# Substitutions in a minibinder designed against an EthD family reductase

The target was an EthD family reductase from Hyphomicrobiales.

Target sequence: MHKLIALYNHPADIIQFRQHLEQVHLPLVSKFQNLRAMRHAFDIAGGDNSPYYALVECEFDTRDAMQAALDSPEGAAAAADVPNYAAAGVTILTYEVAAQLRCERFSGDAR

Starting binder sequence: MSRVEEFEELLEAMKKAHKEFREHPGKYQGMLPMLRRKMKNVLKISKEMLEEEKDGDDRERIRSIIKQLEETLRQ

Backbone model:
């Protein structure tokens, strides 16, 4: 499993940011081949000094599947849209998901 | 919308984004190299479209897309 995270700095116009992200940007991302899941959140918590207001998470089966989506015309359209709503800034991170530790106390299927 | 029209719109969006990322690298950390790679991929696809396109007007539009991508990538 491979993921891409977009971390957005606090926008000057939160209403315009949220509307454009949901109505324009995420529909562009939804056109990616190989995209397994996409999640987003606003008003994210990160401590008193966190610069981040929002995130978008994209999930792929593999690094190559992610790279193929990012290298497509659809990937180019999504990247080119970023300045239209994220003028305050964005950080893009990608990573392979490591083995996940499950907590048995809270797993519904464990007991 | 035709694929040529879609690529013309994509080109204008990429040119605008290229300028923004180049002028504000701190705001868009890592975005300029990523966009430039995408532009190279779109350039490759545009050249393939030109090989397949038979309509003279559409061929000229595709050539213009290719030229503008190459010019932007030289910046």
């Amino acid at each position: 499993m491979h993921k891409l995270i977009a971390l957005y700095n606090h926008p000057a116009d939160i209403i315009q940011f949220r509307q454009h992200l949901e109505q324009v940007h995420l529909p562009l991302v939804s056109k990616f081949q190989n995209l397994r899941a996409m999640r987003h959140a606003f008003d994210i918590a990160g401590g008193d000094n966190s610069p981040y207001y929002a995130l978008v998470e994209c999930e792929f089966d593999t690094r190559d599947a992610m790279q193929a989506a990012l290298d497509s015309p659809e990937g180019a359209a999504a990247a080119a849209d970023v300045p239209n709503y994220a003028a305050a800034g964005v950080t893009i991170l990608t990573y392979e998901v490591a083995a996940q530790l499950r907590c048995e106390r809270f797993s519904g299927d464990a007991r | 919308m035709s694929r040529v029209e879609e690529f013309e719109e994509l080109l204008e969006a990429m040119k605008k984004a290229h300028k923004e990322f180049r002028e504000h690298p701190g705001k868009y950390q890592g975005m300029l190299p990523m966009l430039r790679r995408k532009m190279k991929n779109v350039l490759k696809i545009s050249k393939e479209m030109l090989e397949e396109e038979k309509d003279g007007d559409d061929r000229e539009r595709i050539r213009s897309i290719i030229k503008q991508l190459e010019e932007t990538l030289r910046q």

All structures and changes in binding reported here were predicted, not measured.

## 1. Positions 10 and 45

In the model, L to H at position 10 with I to R at position 45 left the binder far worse at binding than its parent, the starting design. Binder L10 had rested against target P73, A76 and A77, and I45 against P73. The variant could not be placed reliably, suggesting that this nonpolar patch accommodated one or both polar replacements poorly.

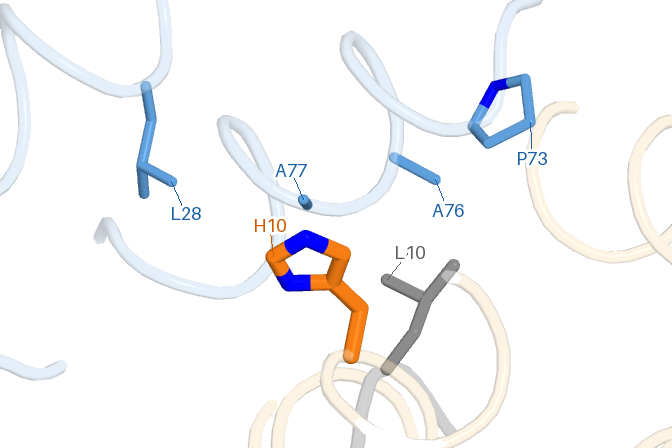
L to H at position 10 near target P73, A76 and A77, with the old side chain gray, the new one orange and target residues blue. These views use one predicted model apiece and draw its polar contacts as dashes; the text counts only contacts that most of the models share.

## 2. Positions 21 and 37

The variant with F to M at position 21 and R to H at position 37 roughly matched the parent in predicted binding. Binder M21, also hydrophobic, kept the contact with target P83. H37 replaced a salt bridge to target D71 with a hydrogen bond, while binder N41 stopped packing against D71. The parent was retained.

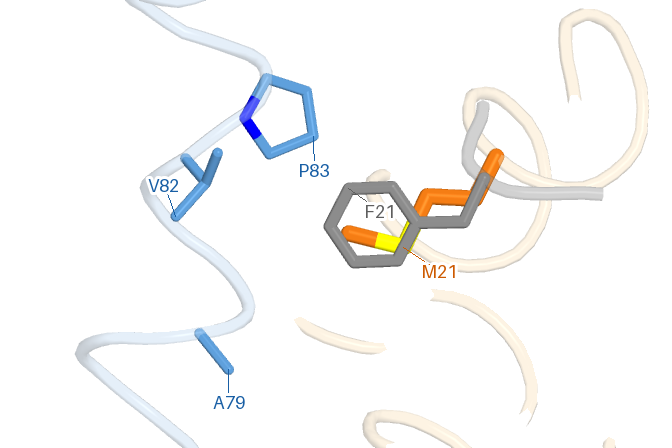
F to M at position 21, with target A79, V82 and P83.

## 3. Positions 13 and 37

With A to Q at position 13 and R to Y at position 37, predicted binding was essentially preserved. Binder A13 had grazed target A80, whereas Q13 hydrogen-bonded to target N84. Y37 gave up the salt bridge but hydrogen-bonded to and lay against target D71, as binder N41 lost its packing and side-chain bond there. Gains and losses may have canceled, and the parent stood.

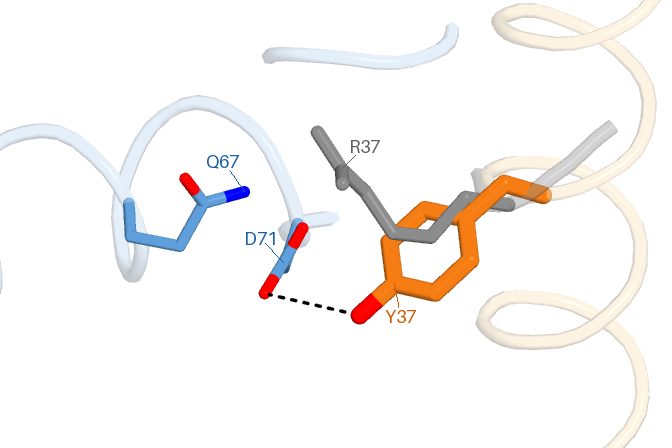
R to Y at position 37, with target Q67 and D71.

## 4. Positions 29 and 37

When the binder carried Q to W at position 29 and R to N at position 37, its predicted affinity fell. Binder Q29 had only brushed target V90, and W29 made no lasting contact. N37, unlike R, H or Y, did not engage target D71, perhaps for lack of reach. That loss plausibly contributed, although the tryptophan's effect was not separated.

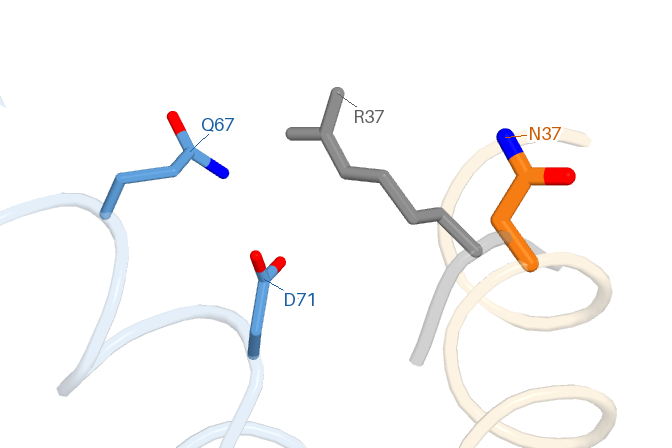
R to N at position 37, with target Q67 and D71.

## 5. Positions 28 and 41

Combining Y to R at position 28 with N to D at position 41 gave a large loss in computed affinity, and no dependable bound structure. Binder Y28 had lain against target V82, and N41 had hydrogen-bonded to the backbone and side chain of target D71. Aspartate cannot donate such bonds and might repel D71, while arginine would bring charge to a nonpolar contact.

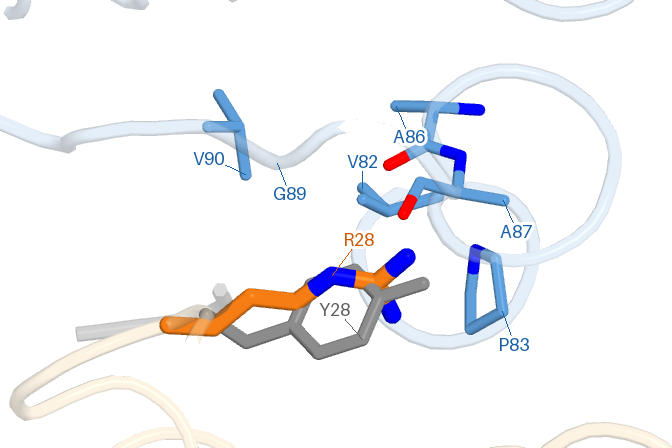
Y to R at position 28, laid onto the parent's pose, with target V82, P83, A87 and V90.

## 6. Positions 10 and 20

L to M at position 10 with E to D at position 20 appeared to make the modelled binder much weaker, with no well-defined placement. Both substitutions were conservative, and the contacts did not explain so large an effect. Binder L10 may have fitted target P73, A76 and A77 better than flexible methionine could, or D20 may have fallen short of target P83, which E20 had touched.

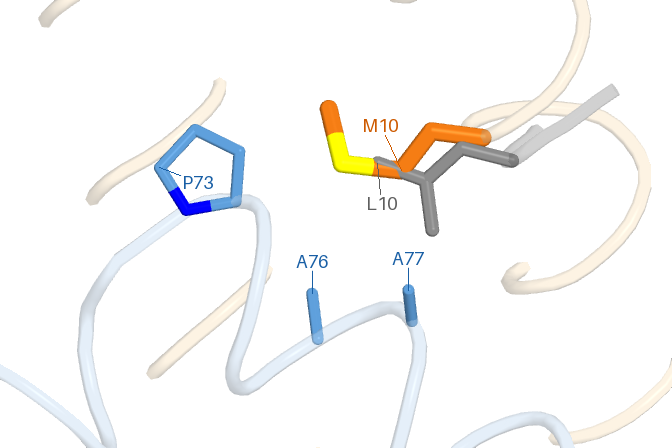
L to M at position 10, with target P73, A76 and A77.

## 7. Positions 14 and 27

The variant with M to W at position 14 and K to D at position 27 fell far below the parent in predicted binding, and its position on the target was uncertain. Binder M14 had lightly touched target A76 and A80, where tryptophan may have been too bulky. K27 had hydrogen-bonded to the backbone of target A87, a role ill suited to aspartate, and paired backbone to backbone with target V90.

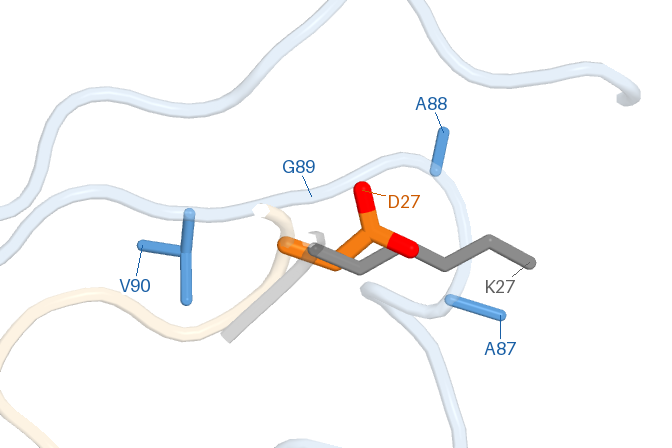
K to D at position 27, with target A87, A88, G89 and V90.

## 8. Positions 21 and 38

Under F to G at position 21 and K to L at position 38, predicted binding was severely impaired. Binder G21 lost target P83, and glycine may also have destabilized the first helix. K38 had hydrogen-bonded to the backbone of target L70 and lain along G75, A76 and A79; L38 kept only A76. New contacts from binder K27 to target A87 and binder M31 to target P83 did not compensate.

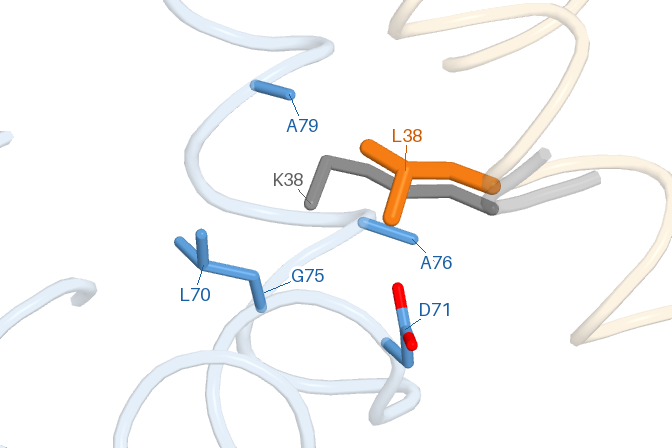
K to L at position 38, with target L70, G75, A76 and A79.

## 9. Positions 17 and 27

Once the binder carried A to L at position 17 and K to L at position 27, its expected affinity dropped steeply, and no credible complex emerged. Binder A17 had sat against target A80 and P83, probably with little room for a larger group. Leucine at position 27 also lacked a side-chain donor for the backbone of target A87.

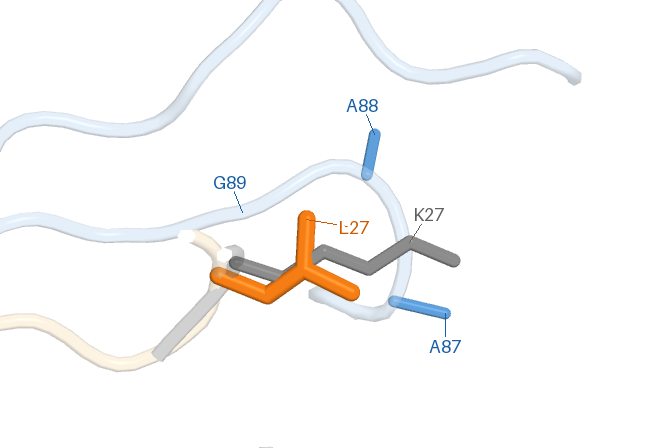
K to L at position 27, with target A87, A88 and G89.

## 10. Positions 16 and 21

K to T at position 16 with F to E at position 21 produced a loss in predicted affinity. Binder T16 lacked the marginal contact of K16 with target N84. E21 still met target P83, but binder E20 no longer did, while binder K27 gained packing against target A87. A carboxylate was presumably a poorer partner for the proline ring than phenylalanine or methionine.

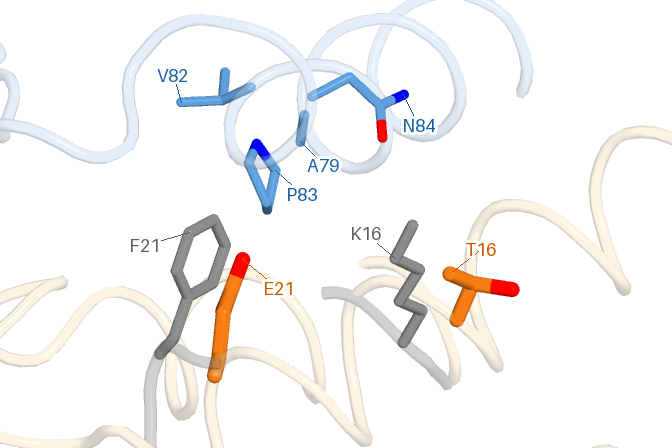
F to E at position 21 and K to T at position 16, with target V82, P83 and N84.

## 11. Position 14

In the model, M to D at position 14 alone left the binder far worse at binding, with no trustworthy placement. Binder M14 had only skimmed target A76 and A80, so lost contact seemed an insufficient explanation. More likely, a charge was costly beside these alanines or disturbed the binder's own helices.

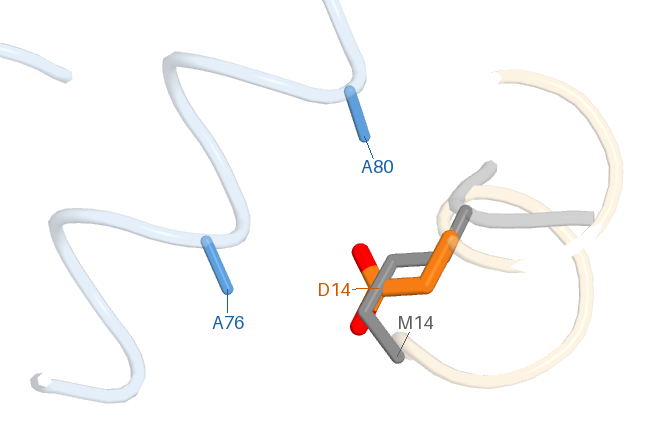
M to D at position 14, with target A76 and A80.

## 12. Positions 31 and 38

The variant with M to L at position 31 and K to V at position 38 outperformed the parent in predicted binding and replaced it. Binder L31 only grazed target V82, V90 and I92, against which M31 had packed. V38 lost the bond to target L70 but sat against target D71 and A76. Binder K27 gained packing against target A87, while N41 lost its packing and side-chain bond to D71. The contacts did not readily explain the gain, though a compact residue at position 38 may have seated better.

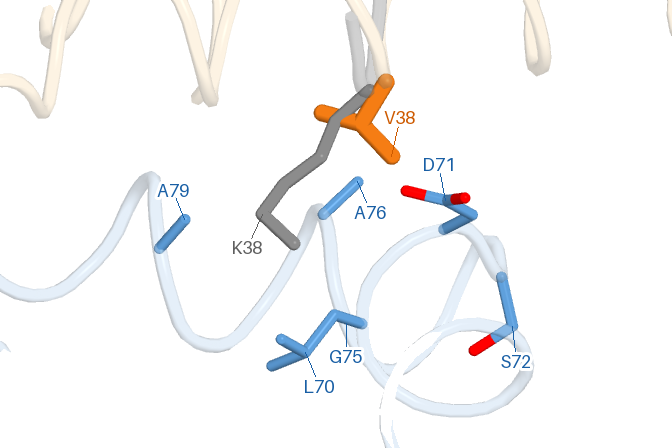
K to V at position 38, with target L70, D71, G75, A76 and A79.

## 13. Positions 16 and 27

With K to F at position 16 and K to N at position 27, predicted binding was improved, and this variant became the parent. Binder F16 lightly touched target P83 and N84, where K16 had made no lasting contact. N27 kept the hydrogen bonds to the backbone of target A87 and V90, and packed against G89 instead of A87. Its amide, unlike the aspartate or leucine side chain, could act as a donor, but neither substitution was tested alone.

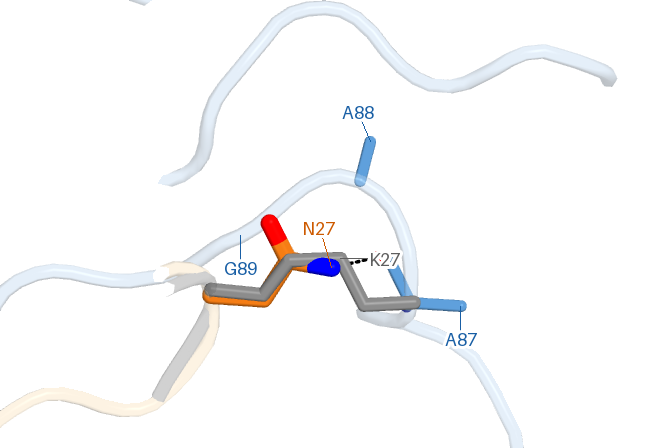
K to N at position 27, with target A87, A88 and G89.

## 14. Position 7

When the binder carried F to V at position 7, its computed affinity declined. Binder F7 had rested on target P73, whereas V7 was apparently too short to reach it. Although binder F16 now packed against target P83, the result suggested that the aromatic contact with P73 mattered.

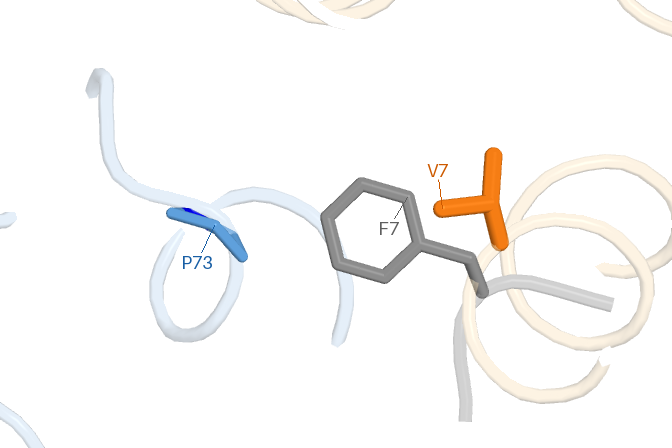
F to V at position 7, with target P73.

## 15. Positions 16 and 17

F to L at position 16 with A to F at position 17 gave a large loss in predicted affinity, and the binding mode was unresolved. Binder F16 had been peripheral, whereas A17 directly faced target A80 and P83. As with leucine in variant 9, crowding at position 17 was the likelier cause, although both variants carried a second substitution.

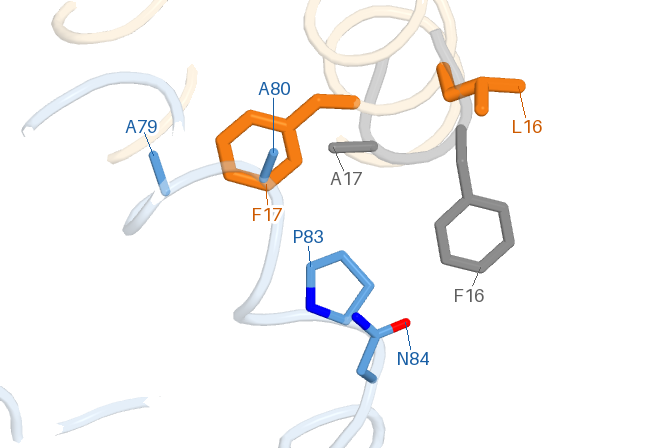
A to F at position 17 and F to L at position 16, with target A80, P83 and N84.

## 16. Position 38

In the model, V to A at position 38 appeared to make the binder better at binding, and the variant was carried forward. Binder A38 kept the contacts with target D71 and A76. Binder M14, L31 and M34 gained packing against target A76, I92 and L70, respectively, although N27 lost target G89. The smaller, helix-favoring residue probably let the binder settle closer.

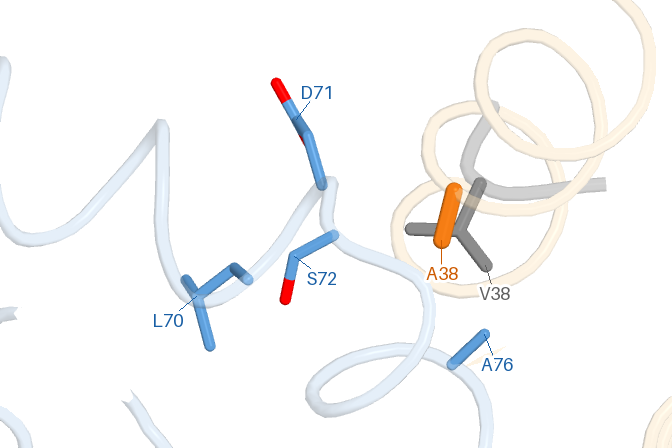
V to A at position 38, with target L70, D71, S72 and A76.

## 17. Positions 31 and 38

The variant with L to V at position 31 and A to L at position 38 greatly underperformed the parent in predicted binding. Binder V31 lost target I92. L38 still met target D71 and A76, but binder M14, M34 and R37 came away from target A76, L70 and Q67, respectively. Leucine may have propped the surfaces apart; the original lysine, though long, was unbranched and had bonded to the target backbone.

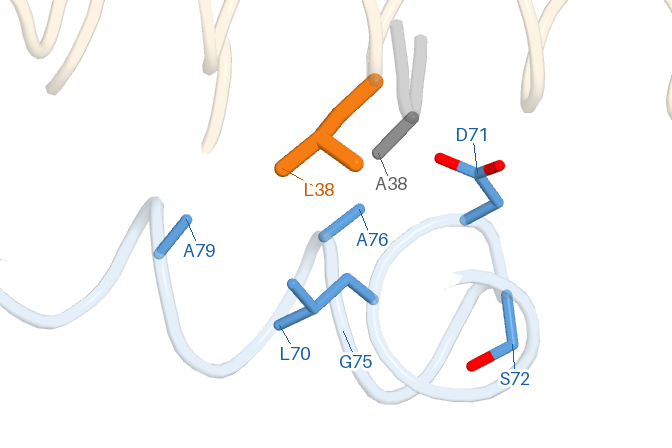
A to L at position 38, with target L70, D71, A76 and A79.

## Final design and interface preferences

Variant 16 was the best design, with a confidently modelled interface and far stronger predicted binding than the starting binder. It carried K to F at position 16, K to N at position 27, M to L at position 31 and K to A at position 38.

Final binder sequence: MSRVEEFEELLEAMKFAHKEFREHPGNYQGLLPMLRRAMKNVLKISKEMLEEEKDGDDRERIRSIIKQLEETLRQ

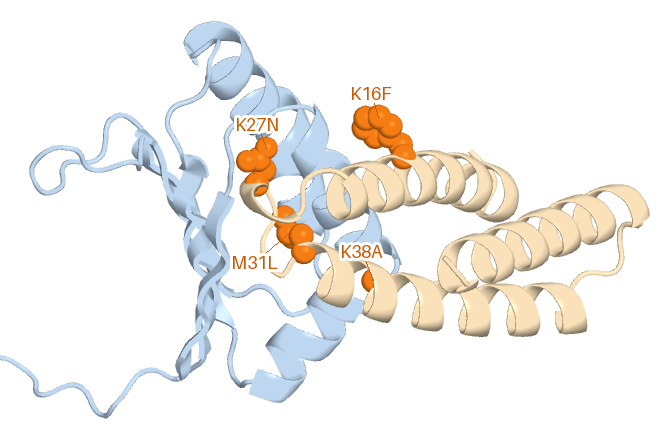
The final complex, with the target pale blue, the binder pale orange and side chains differing from the start as orange spheres.

The predictions favored close, largely nonpolar packing over the target's alanine- and proline-rich surface. Binder F7, L10, V42 and I45 surrounded target P73, M14 met target A76, and F21 and Y28 covered target P83 and V82. Binder L31 and M34 reached target I92 and L70. Alanine was preferred at binder positions 17 and 38, which faced the target helices directly.

Favored polar contacts were a side-chain donor at binder position 27 for the backbone of target A87, and binder N41 and R37 beside target D71, with H or Y tolerated at position 37. Single substitutions argued against aspartate at position 14 and shortening F7 to valine. Paired substitutions argued, less certainly, against bulk at positions 14 and 17, leucine at 38, replacement of L10, and acidic residues at 21, 27 and 41.